The target is a carboxymuconolactone decarboxylase family protein from Actinomycetota.

Target sequence: MGAAMAENGEKVMGRFLGAENVERGQAFLEALDPELHRYVIEFVYGQVYSGDVLDPKTRALCTVAMLACLDQQLQLAVYARSARRLGASEDEIREVLRQVAVYGGFPCAWNALATMKRALANAPDISA

Starting minibinder sequence: SSEEFKAALRAARKTGDEKVYGDVLTALIREAAKNGSPEADELLEIFQQFEVYVLMYGTLPDV

The predicted pose of the binder on its target:
């Protein structure tokens, strides 16, 4: 059970973050805290992000909105790239970040827009 | 040792290649964690710096 869930979680992590980032991310998490590593792989990616009611692009855009509202800039940069990888246009991401101003406030929206633009400029080849 | 892994990361940085740097860093983290090495904490800090540099600045850290 754990092994099958871990394999699924790794596949789903690769879908959102890019296959090239899976080994790096896992090495960091495992060295940081093996229990947190297991939760991220098995629960976050193996269960929550494995749902199929939302398509992956929609799920990535929801994640962008949540991270922007929480002012989590580094993870926002990661998931802005994820949204592009999964087929979201820059205009779609920008529209999501405008909505952030409604409940996250204008500073969260401004920070998120600036971070999105930098993260995408630093990875110009990233797209679906 | 700290100087040994920094030399490896400096050499990787000279390539200008994010993948090369990331692969070297990954290998160093895995080895330090496997051995229970005190250098593991410093490598984790370098990983966080690597992420910031790549995502926010489009460059590689100078260690």
């Amino acid at each position: 059970m754990g092994a099958a869930m871990a394999e699924n979680g790794e596949k789903v992590m690769g879908r959102f973050l890019g296959a090239e980032n899976v080994e790096r991310g896992q090495a960091f998490l495992e060295a940081l805290d093996p229990e947190l590593h297991r939760y991220v792989i098995e629960f976050v990616y193996g269960q929550v992000y494995s749902g199929d009611v939302l398509d992956p692009k929609t799920r990535a855009l929801c994640t962008v909105a949540m991270l922007a509202c929480l002012d989590q800039q580094l993870q926002l940069a990661v998931y802005a790239r994820s949204a592009r990888r999964l087929g979201a246009s820059e205009d779609e991401i920008r529209e999501v970040l405008r909505q952030v101003a409604v409940y996250g406030g204008f500073p969260c929206a401004w920070n998120a827009l600036a971070t999105m633009k930098r993260a995408l400029a630093n990875a110009p080849d990233i797209s679906a | 040792s700290s100087e040994e892994f920094k030399a490896a990361l400096r050499a990787a940085r000279k390539t200008g290649d994010e993948k090369v740097y990331g692969d070297v860093l990954t290998a160093l983290i895995r080895e330090a964690a496997k051995n229970g090495s005190p250098e593991a904490d410093e490598l984790l800090e370098i990983f966080q710096q690597f992420e910031v540099y790549v995502l926010m600045y489009g460059t590689l850290p100078d260690v």

Every structure and binding verdict here comes from a computed prediction of the interface, not from a measurement.

## Mutant 1

We change the binder's L to A at position 43 and L to I at position 55. L43 has no steady target contact, while L55 rests against target L74, A77, V78 and R81. Keep or toss, binding-wise?

Prediction: Toss; binding worsens. I55 touches target R81 and A119 and retains a backbone hydrogen bond to N122. Elsewhere, binder E18 loses its salt bridge to target R24, and binder M56 lets go of target L74 and R118. Either replacement could be responsible.

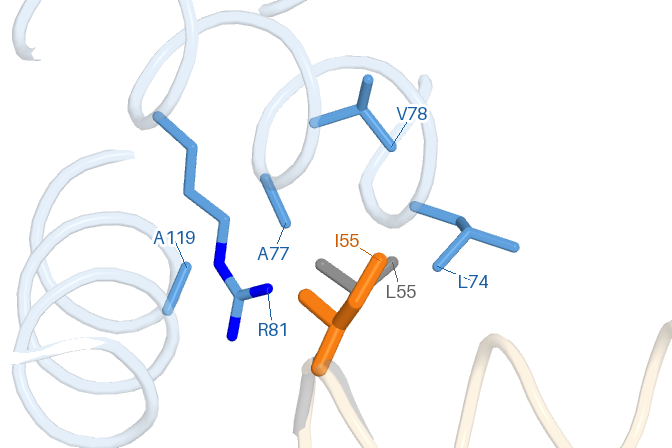
L to I at position 55, with the old side chain gray, the new one orange, and target L74, A77, V78, R81 and A119 blue. Dashes in these pictures mark polar contacts in a single prediction; the discussion ignores those that don't recur across predictions.

## Mutant 2

We change V to R at position 52, V to T at 54, M to L at 56 and Y to D at 57. M56 lies against target Q73, L74 and T115; the others only graze the target. Should we expect this to enhance or reduce affinity?

Prediction: Enhance it, so all four replacements carry forward. L56 gives up that packing but keeps backbone hydrogen bonds to target R118 and N122. D57 forms a salt bridge with target R118, a plausible source of the gain, although binder E18 loses its bridge to target R24.

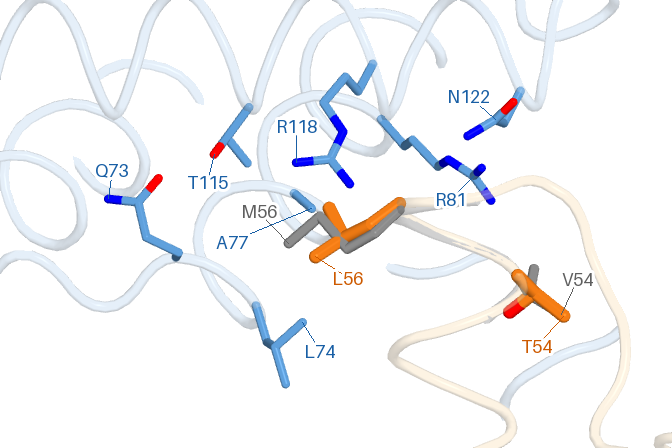
M to L at position 56 and V to T at 54, near target Q73, L74, R81, T115, R118 and N122.

## Mutant 3

We reverse two replacements: T to V at position 54 and L to M at 56. T54 brushes target R81 and N122, and L56 bonds through the backbone to R118 and N122. Is this mutant a stronger binder?

Prediction: No, it is weaker than the best design so far. M56 packs against target Q73, L74, T115 and R118, and binder E18 regains its salt bridge. These added contacts do not explain the loss, but the comparison supports T54 and L56 as a pair.

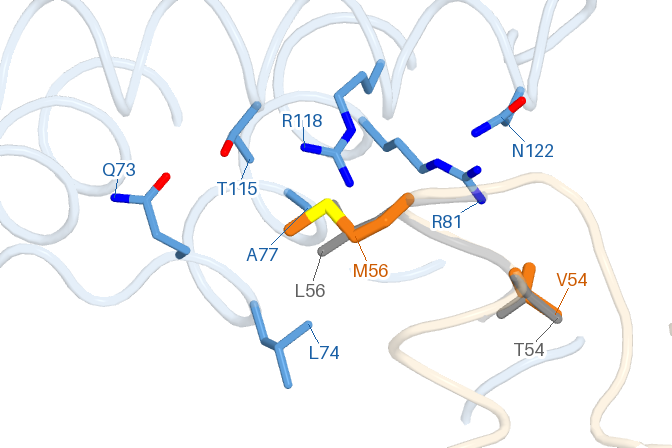
L to M at position 56 and T to V at 54, near target Q73, L74, R81, T115, R118 and N122.

## Mutant 4

Take F to Q at position 47 and R to N at 52. F47 sits against target R24 and F28, while R52 skims L74. Does binding survive intact?

Prediction: No, it weakens greatly, and no reliable bound arrangement emerges. An aromatic ring suits both a neighboring phenylalanine and the flat end of an arginine, so losing it is the likelier cause.

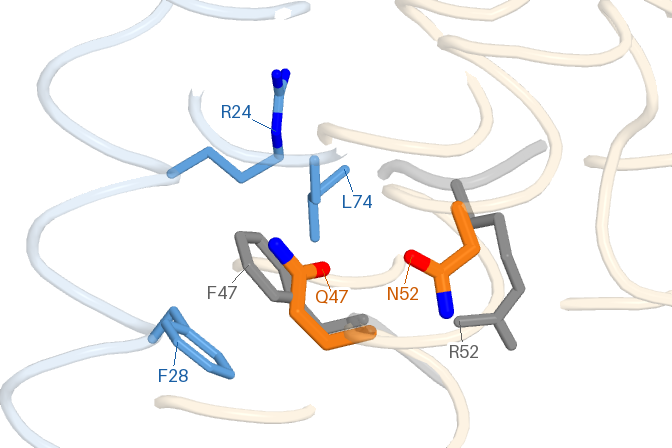
F to Q at position 47 and R to N at 52, with target R24, F28 and L74.

## Mutant 5

We change E to A at position 18, T to V at 26, L to E at 55 and L to F at 56. E18 grazes target R24, T26 meets E23 and R24, L55 rests on A77 and R81, and L56 bonds to R118 and N122. Would you estimate that this improves, impairs or maintains binding?

Prediction: Likely impairs it severely. The binder cannot be placed with confidence. A charge at the packing position 55 may be costly, though four simultaneous replacements obscure the cause.

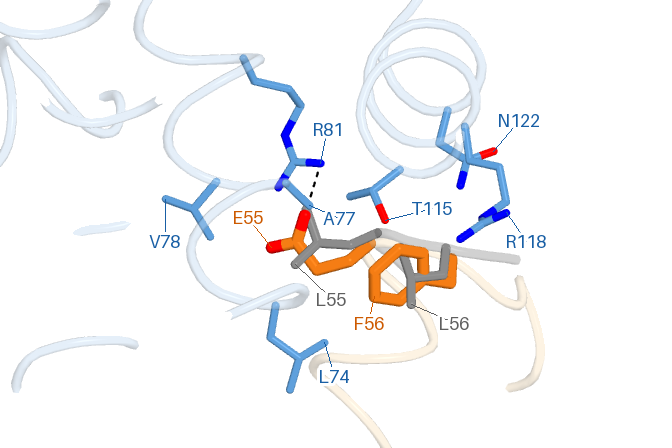
L to E at position 55 and L to F at 56, near target L74, A77, R81, R118 and N122.

## Mutant 6

Consider I to M at position 29 and L to V at 55. I29 touches target A27, and L55 touches A77 and R81. For binding, do we keep or toss?

Prediction: Toss; binding worsens sharply. M29 adds target F28 and V55 adds target L74, while binder T26 loses target E23. The shorter valine may fill its site less well, but the contacts alone do not explain so large a drop.

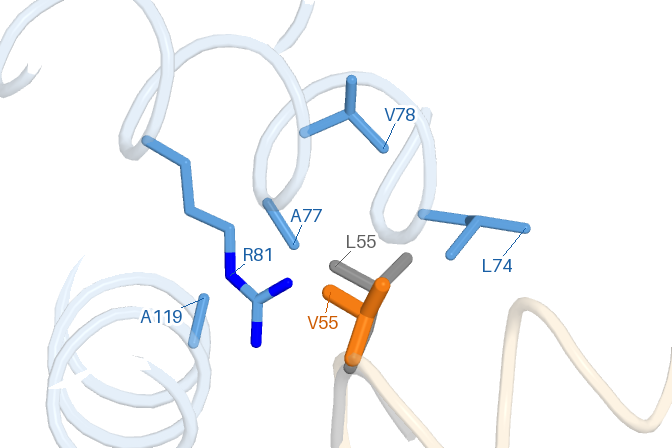
L to V at position 55, among target L74, A77, V78, R81 and A119.

## Mutant 7

We change L to I at position 44, F to N at 47, D to A at 57 and G to S at 58. L44 nestles against target F28, A31 and L32, and F47 against R24 and F28. D57 pairs with target R118, and G58 brushes N122. Is this expected to enhance or reduce affinity?

Prediction: Reduce it greatly, leaving no dependable model of the complex. Removing both an aromatic contact and a salt bridge probably undermines two separate parts of the interface.

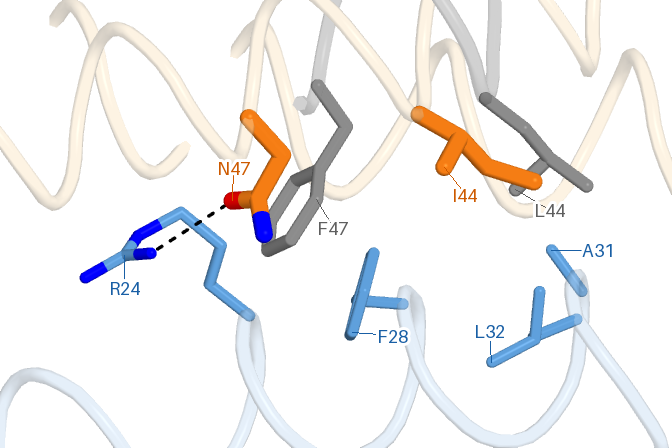
L to I at position 44 and F to N at 47, with target R24, F28, A31 and L32.

## Mutant 8

Take L to E at position 55 and L to M at 56. L55 leans on target A77 and R81, and L56 makes backbone bonds to R118 and N122. Does this mutant bind more strongly?

Prediction: No, far more weakly, with no trustworthy placement. Mutant 3 still docks with M56, so suspicion falls on E55. Even beside target R81, this site seems to need a nonpolar side chain more than an opposite charge.

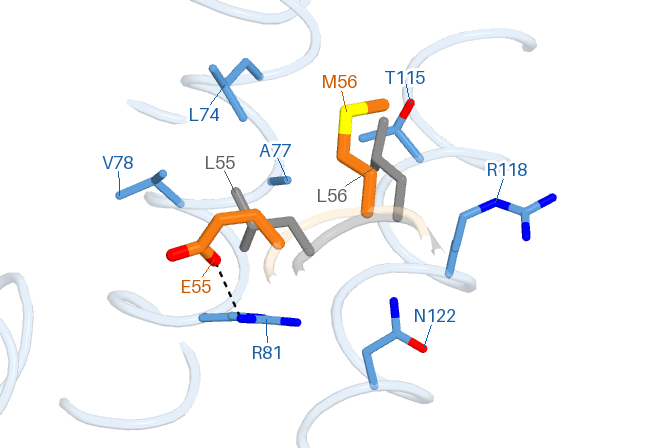
L to E at position 55 and L to M at 56, near target L74, A77, R81, R118 and N122.

## Mutant 9

We change D to S at position 17 and L to I at 55. D17 lies in a loop without steady target contact; L55 meets target A77 and R81. Does binding come through intact?

Prediction: Yes, and it improves, so both replacements carry forward. I55 trades target A77 for A119, keeping R81 and the backbone bond to N122. Its branched shape may fit better here. Yet the same replacement appears in the weaker mutant 1, so the accompanying residues seem to matter, and S17 may contribute.

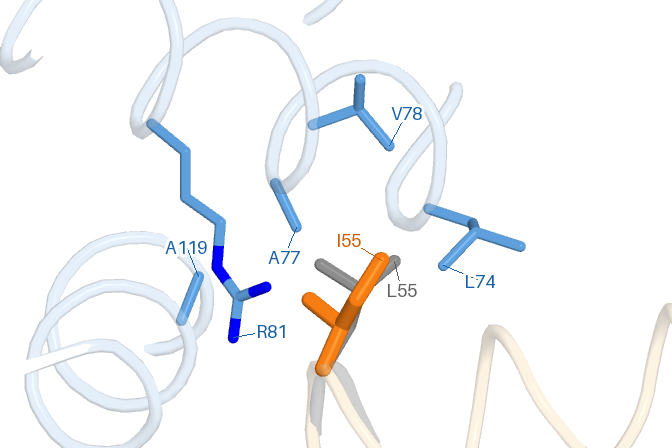
L to I at position 55, among target L74, A77, V78, R81 and A119.

## Mutant 10

We change D to S at position 23, L to K at 44, F to A at 50 and L to I at 56. D23 has no steady partner. L44 contacts target F28, A31 and L32, F50 covers R24, and L56 bonds to R118 and N122. Is binding improved, impaired or maintained?

Prediction: Likely impaired, and badly; the bound position becomes uncertain. Lysine brings charge to a hydrophobic patch and alanine removes a ring from target R24, either of which could hurt.

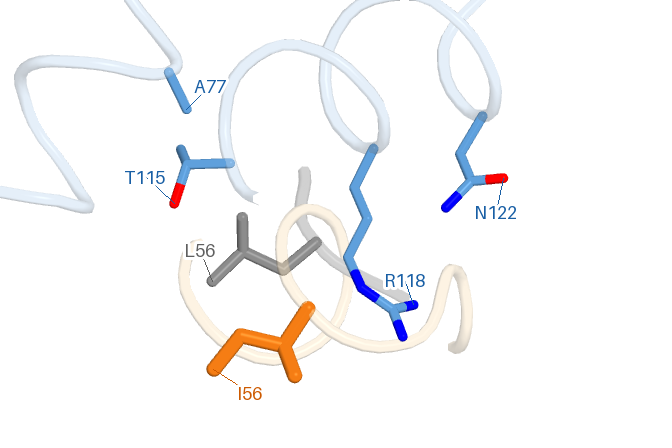
L to I at position 56, with target A77, T115, R118 and N122.

## Mutant 11

Consider E to K at position 18, G to L at 22, E to D at 51 and I to L at 55. E18 and G22 skim target R24, E51 skims L74, and I55 presses against R81 and A119. Keep or toss?

Prediction: Toss; binding is much worse, with no convincing complex. Positive charge and extra bulk near target R24 may be unwelcome, but we cannot separate them from the other replacements.

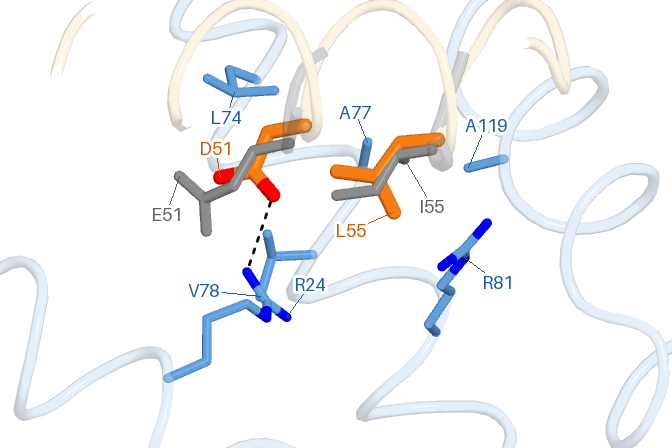
I to L at position 55 and E to D at 51, near target R24, L74, R81 and A119.

## Mutant 12

Take T to Y at position 26 and I to W at 55. T26 lies against target R24, and I55 against R81 and A119. Should these aromatic rings enhance or reduce affinity?

Prediction: Reduce it steeply. No reliable docking is found. Both positions already sit against target helices, so much larger side chains may simply lack room.

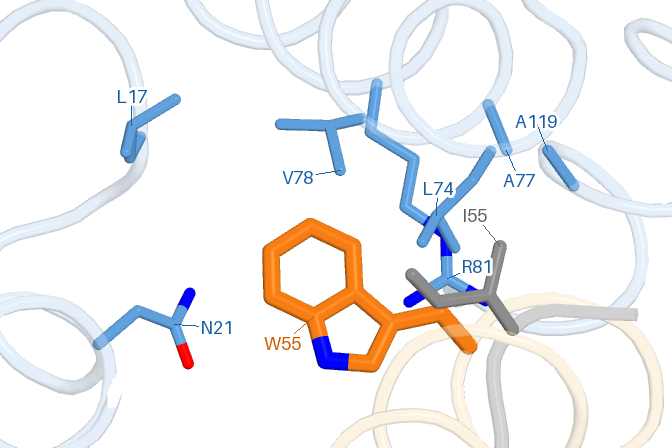
I to W at position 55, with target L17, N21, L74, A77, V78, R81 and A119.

## Mutant 13

We change F to W at position 50 and G to N at 58. F50 rests on target R24, and G58, in a loop, grazes N122. Is this a stronger binder?

Prediction: No, a far weaker one. W50 still meets target R24, N58 packs against target N122, and binder D23 gains a salt bridge to R24. The contacts leave the loss unexplained; perhaps glycine's flexibility matters just past the end of the binder's third helix.

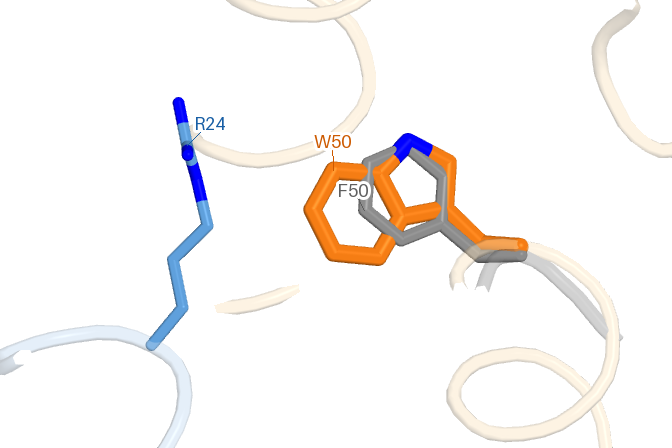
F to W at position 50, beside target R24.

## Mutant 14

We change I to V at position 29, T to D at 54, I to V at 55 and L to I at 56. I29 touches target A27, T54 brushes R81 and N122, I55 contacts R81 and A119, and L56 bonds to R118 and N122. Does binding survive intact?

Prediction: No, it weakens drastically, and the binder has no clear placement. As in mutant 6, valine at 55 accompanies a large loss, suggesting it is too small, though both mutants also alter position 29.

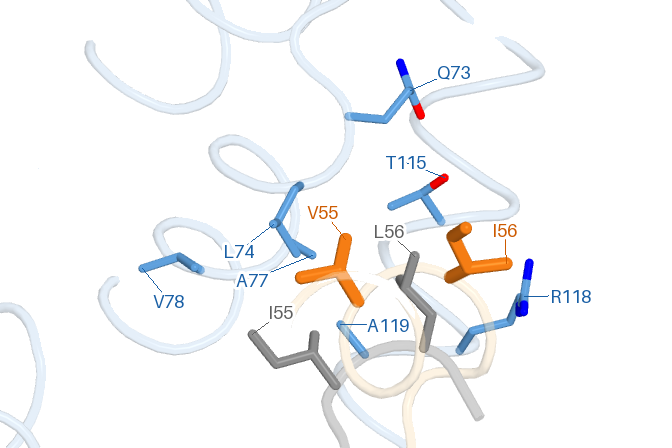
I to V at position 55 and L to I at 56, laid onto the earlier design's pose near target L74, A77, T115, R118 and A119.

## Mutant 15

Consider T to V at position 26 and D to F at 57. T26 touches target R24, and D57 pairs with R118. What is your estimate: does this improve, impair or maintain binding?

Prediction: Likely impairs it. V26 reaches target A27 as well as R24, but F57 only grazes target N122. The lost salt bridge probably outweighs the added packing.

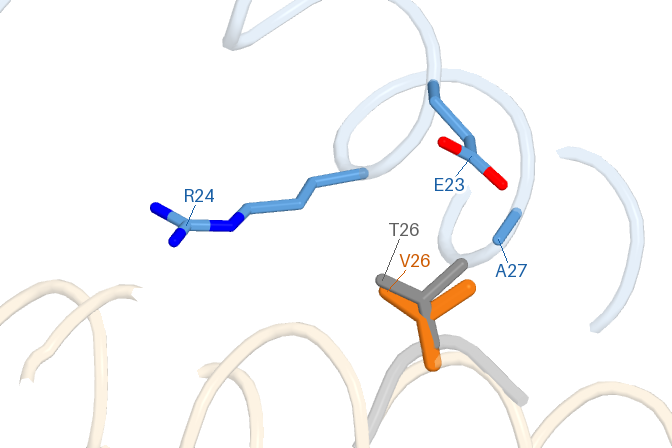
T to V at position 26, with target E23, R24 and A27.

## Mutant 16

Take K to Y at position 19 and I to L at 55. K19 just reaches target R24, while I55 sits against R81 and A119. Binding-wise, keep or toss?

Prediction: Toss; binding falls sharply. Y19 meets target E20, and L55 contacts target L74, A77 and R81 but loses A119. This fits a preference for isoleucine in this design, although tyrosine could also be responsible.

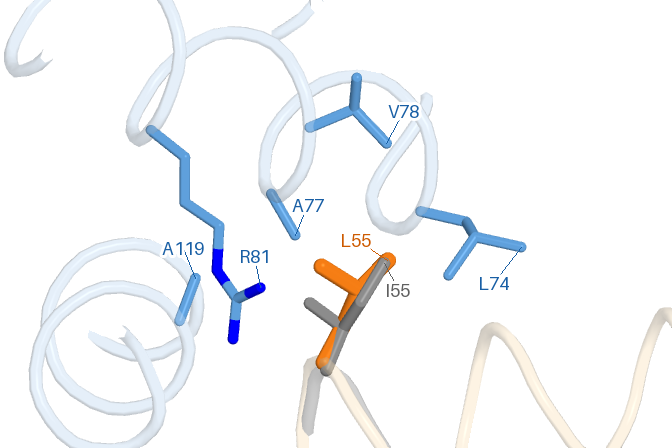
I to L at position 55, among target L74, A77, V78, R81 and A119.

## Mutant 17

We pair K to Y at position 19 with D to K at 57. K19 skims target R24, and D57 bridges to R118. Do we expect enhanced or reduced affinity?

Prediction: Greatly reduced. Y19 again meets target E20, K57 merely brushes target N122, and binder L56 loses its backbone bonds to target R118 and N122. Repulsion between lysine and R118 is a reasonable explanation, but Y19, shared with mutant 16, remains suspect.

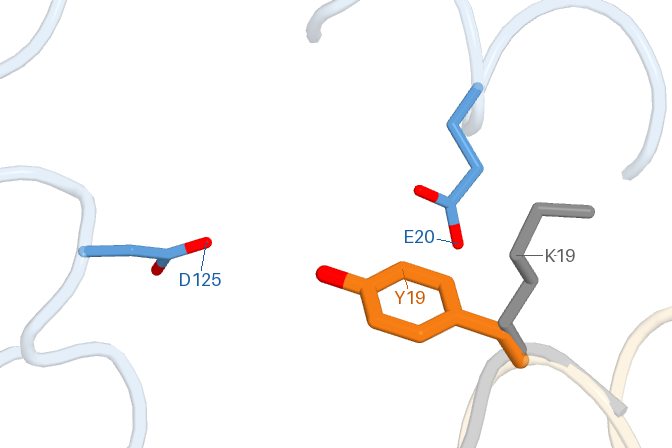
K to Y at position 19, with target E20 and D125.

## Mutant 18

We change A to L at position 40 and Y to D at 53. Both lie in the binder's third helix, and neither steadily contacts the target. Is this mutant a stronger binder?

Prediction: Yes, stronger, and both replacements are kept. L40 lightly touches target A31, binder A33 loses its contact there, and D53 has no steady partner. Leucine may extend the hydrophobic patch, but these small shifts do not clearly explain the gain.

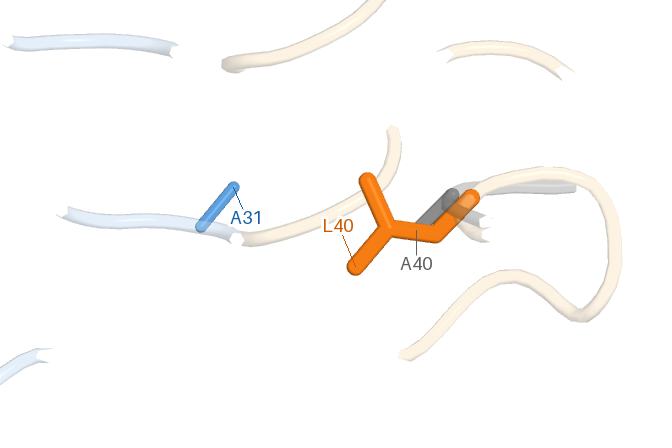
A to L at position 40, beside target A31.

## What does this target want?

The best design overall is mutant 18, which includes the replacements from mutants 2 and 9. Its interface is confidently modelled, and it is predicted to bind far better than the start.

Final sequence: SSEEFKAALRAARKTGSEKVYGDVLTALIREAAKNGSPELDELLEIFQQFERDTILDGTLPDV

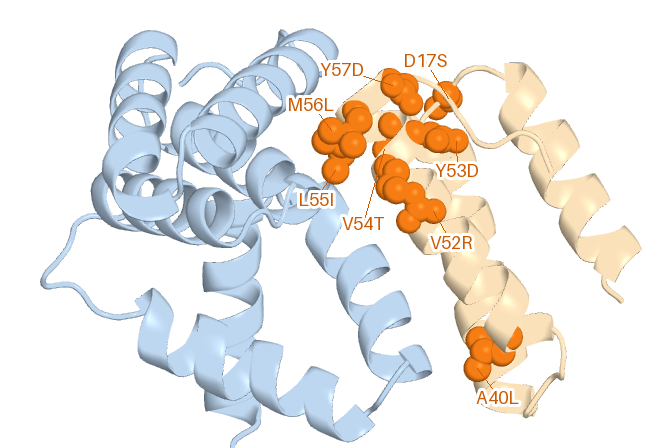
The whole final complex, with the target pale blue, the binder pale orange and side chains that differ from the start as orange spheres.

The predictions favor a binder that holds two helical patches. At the first, hydrophobic L44 meets target F28, A31 and L32. Aromatic F47 and F50 cover target R24, while binder F47 and Q48 contact target F28. From the binder's second helix, compact T26 and acidic E18 engage target R24, and basic R30 pairs with target E30.

At the second patch, they favor a medium-sized nonpolar residue at binder position 55, here isoleucine against target L74, R81 and A119. Binder I55 and L56 supply backbone hydrogen bonds, T54 with L56 is preferred to valine with methionine, and acidic D57 complements target R118.

Because every mutant combines replacements, single-position lessons remain inferences. The predictions argue against charge at 44 or 55, losing the rings at 47 and 50, a bulky ring at 26, valine or tryptophan at 55, tyrosine at 19, replacing G58, and removing the acid at 57. They favor matching shape and charge over simply adding contacts.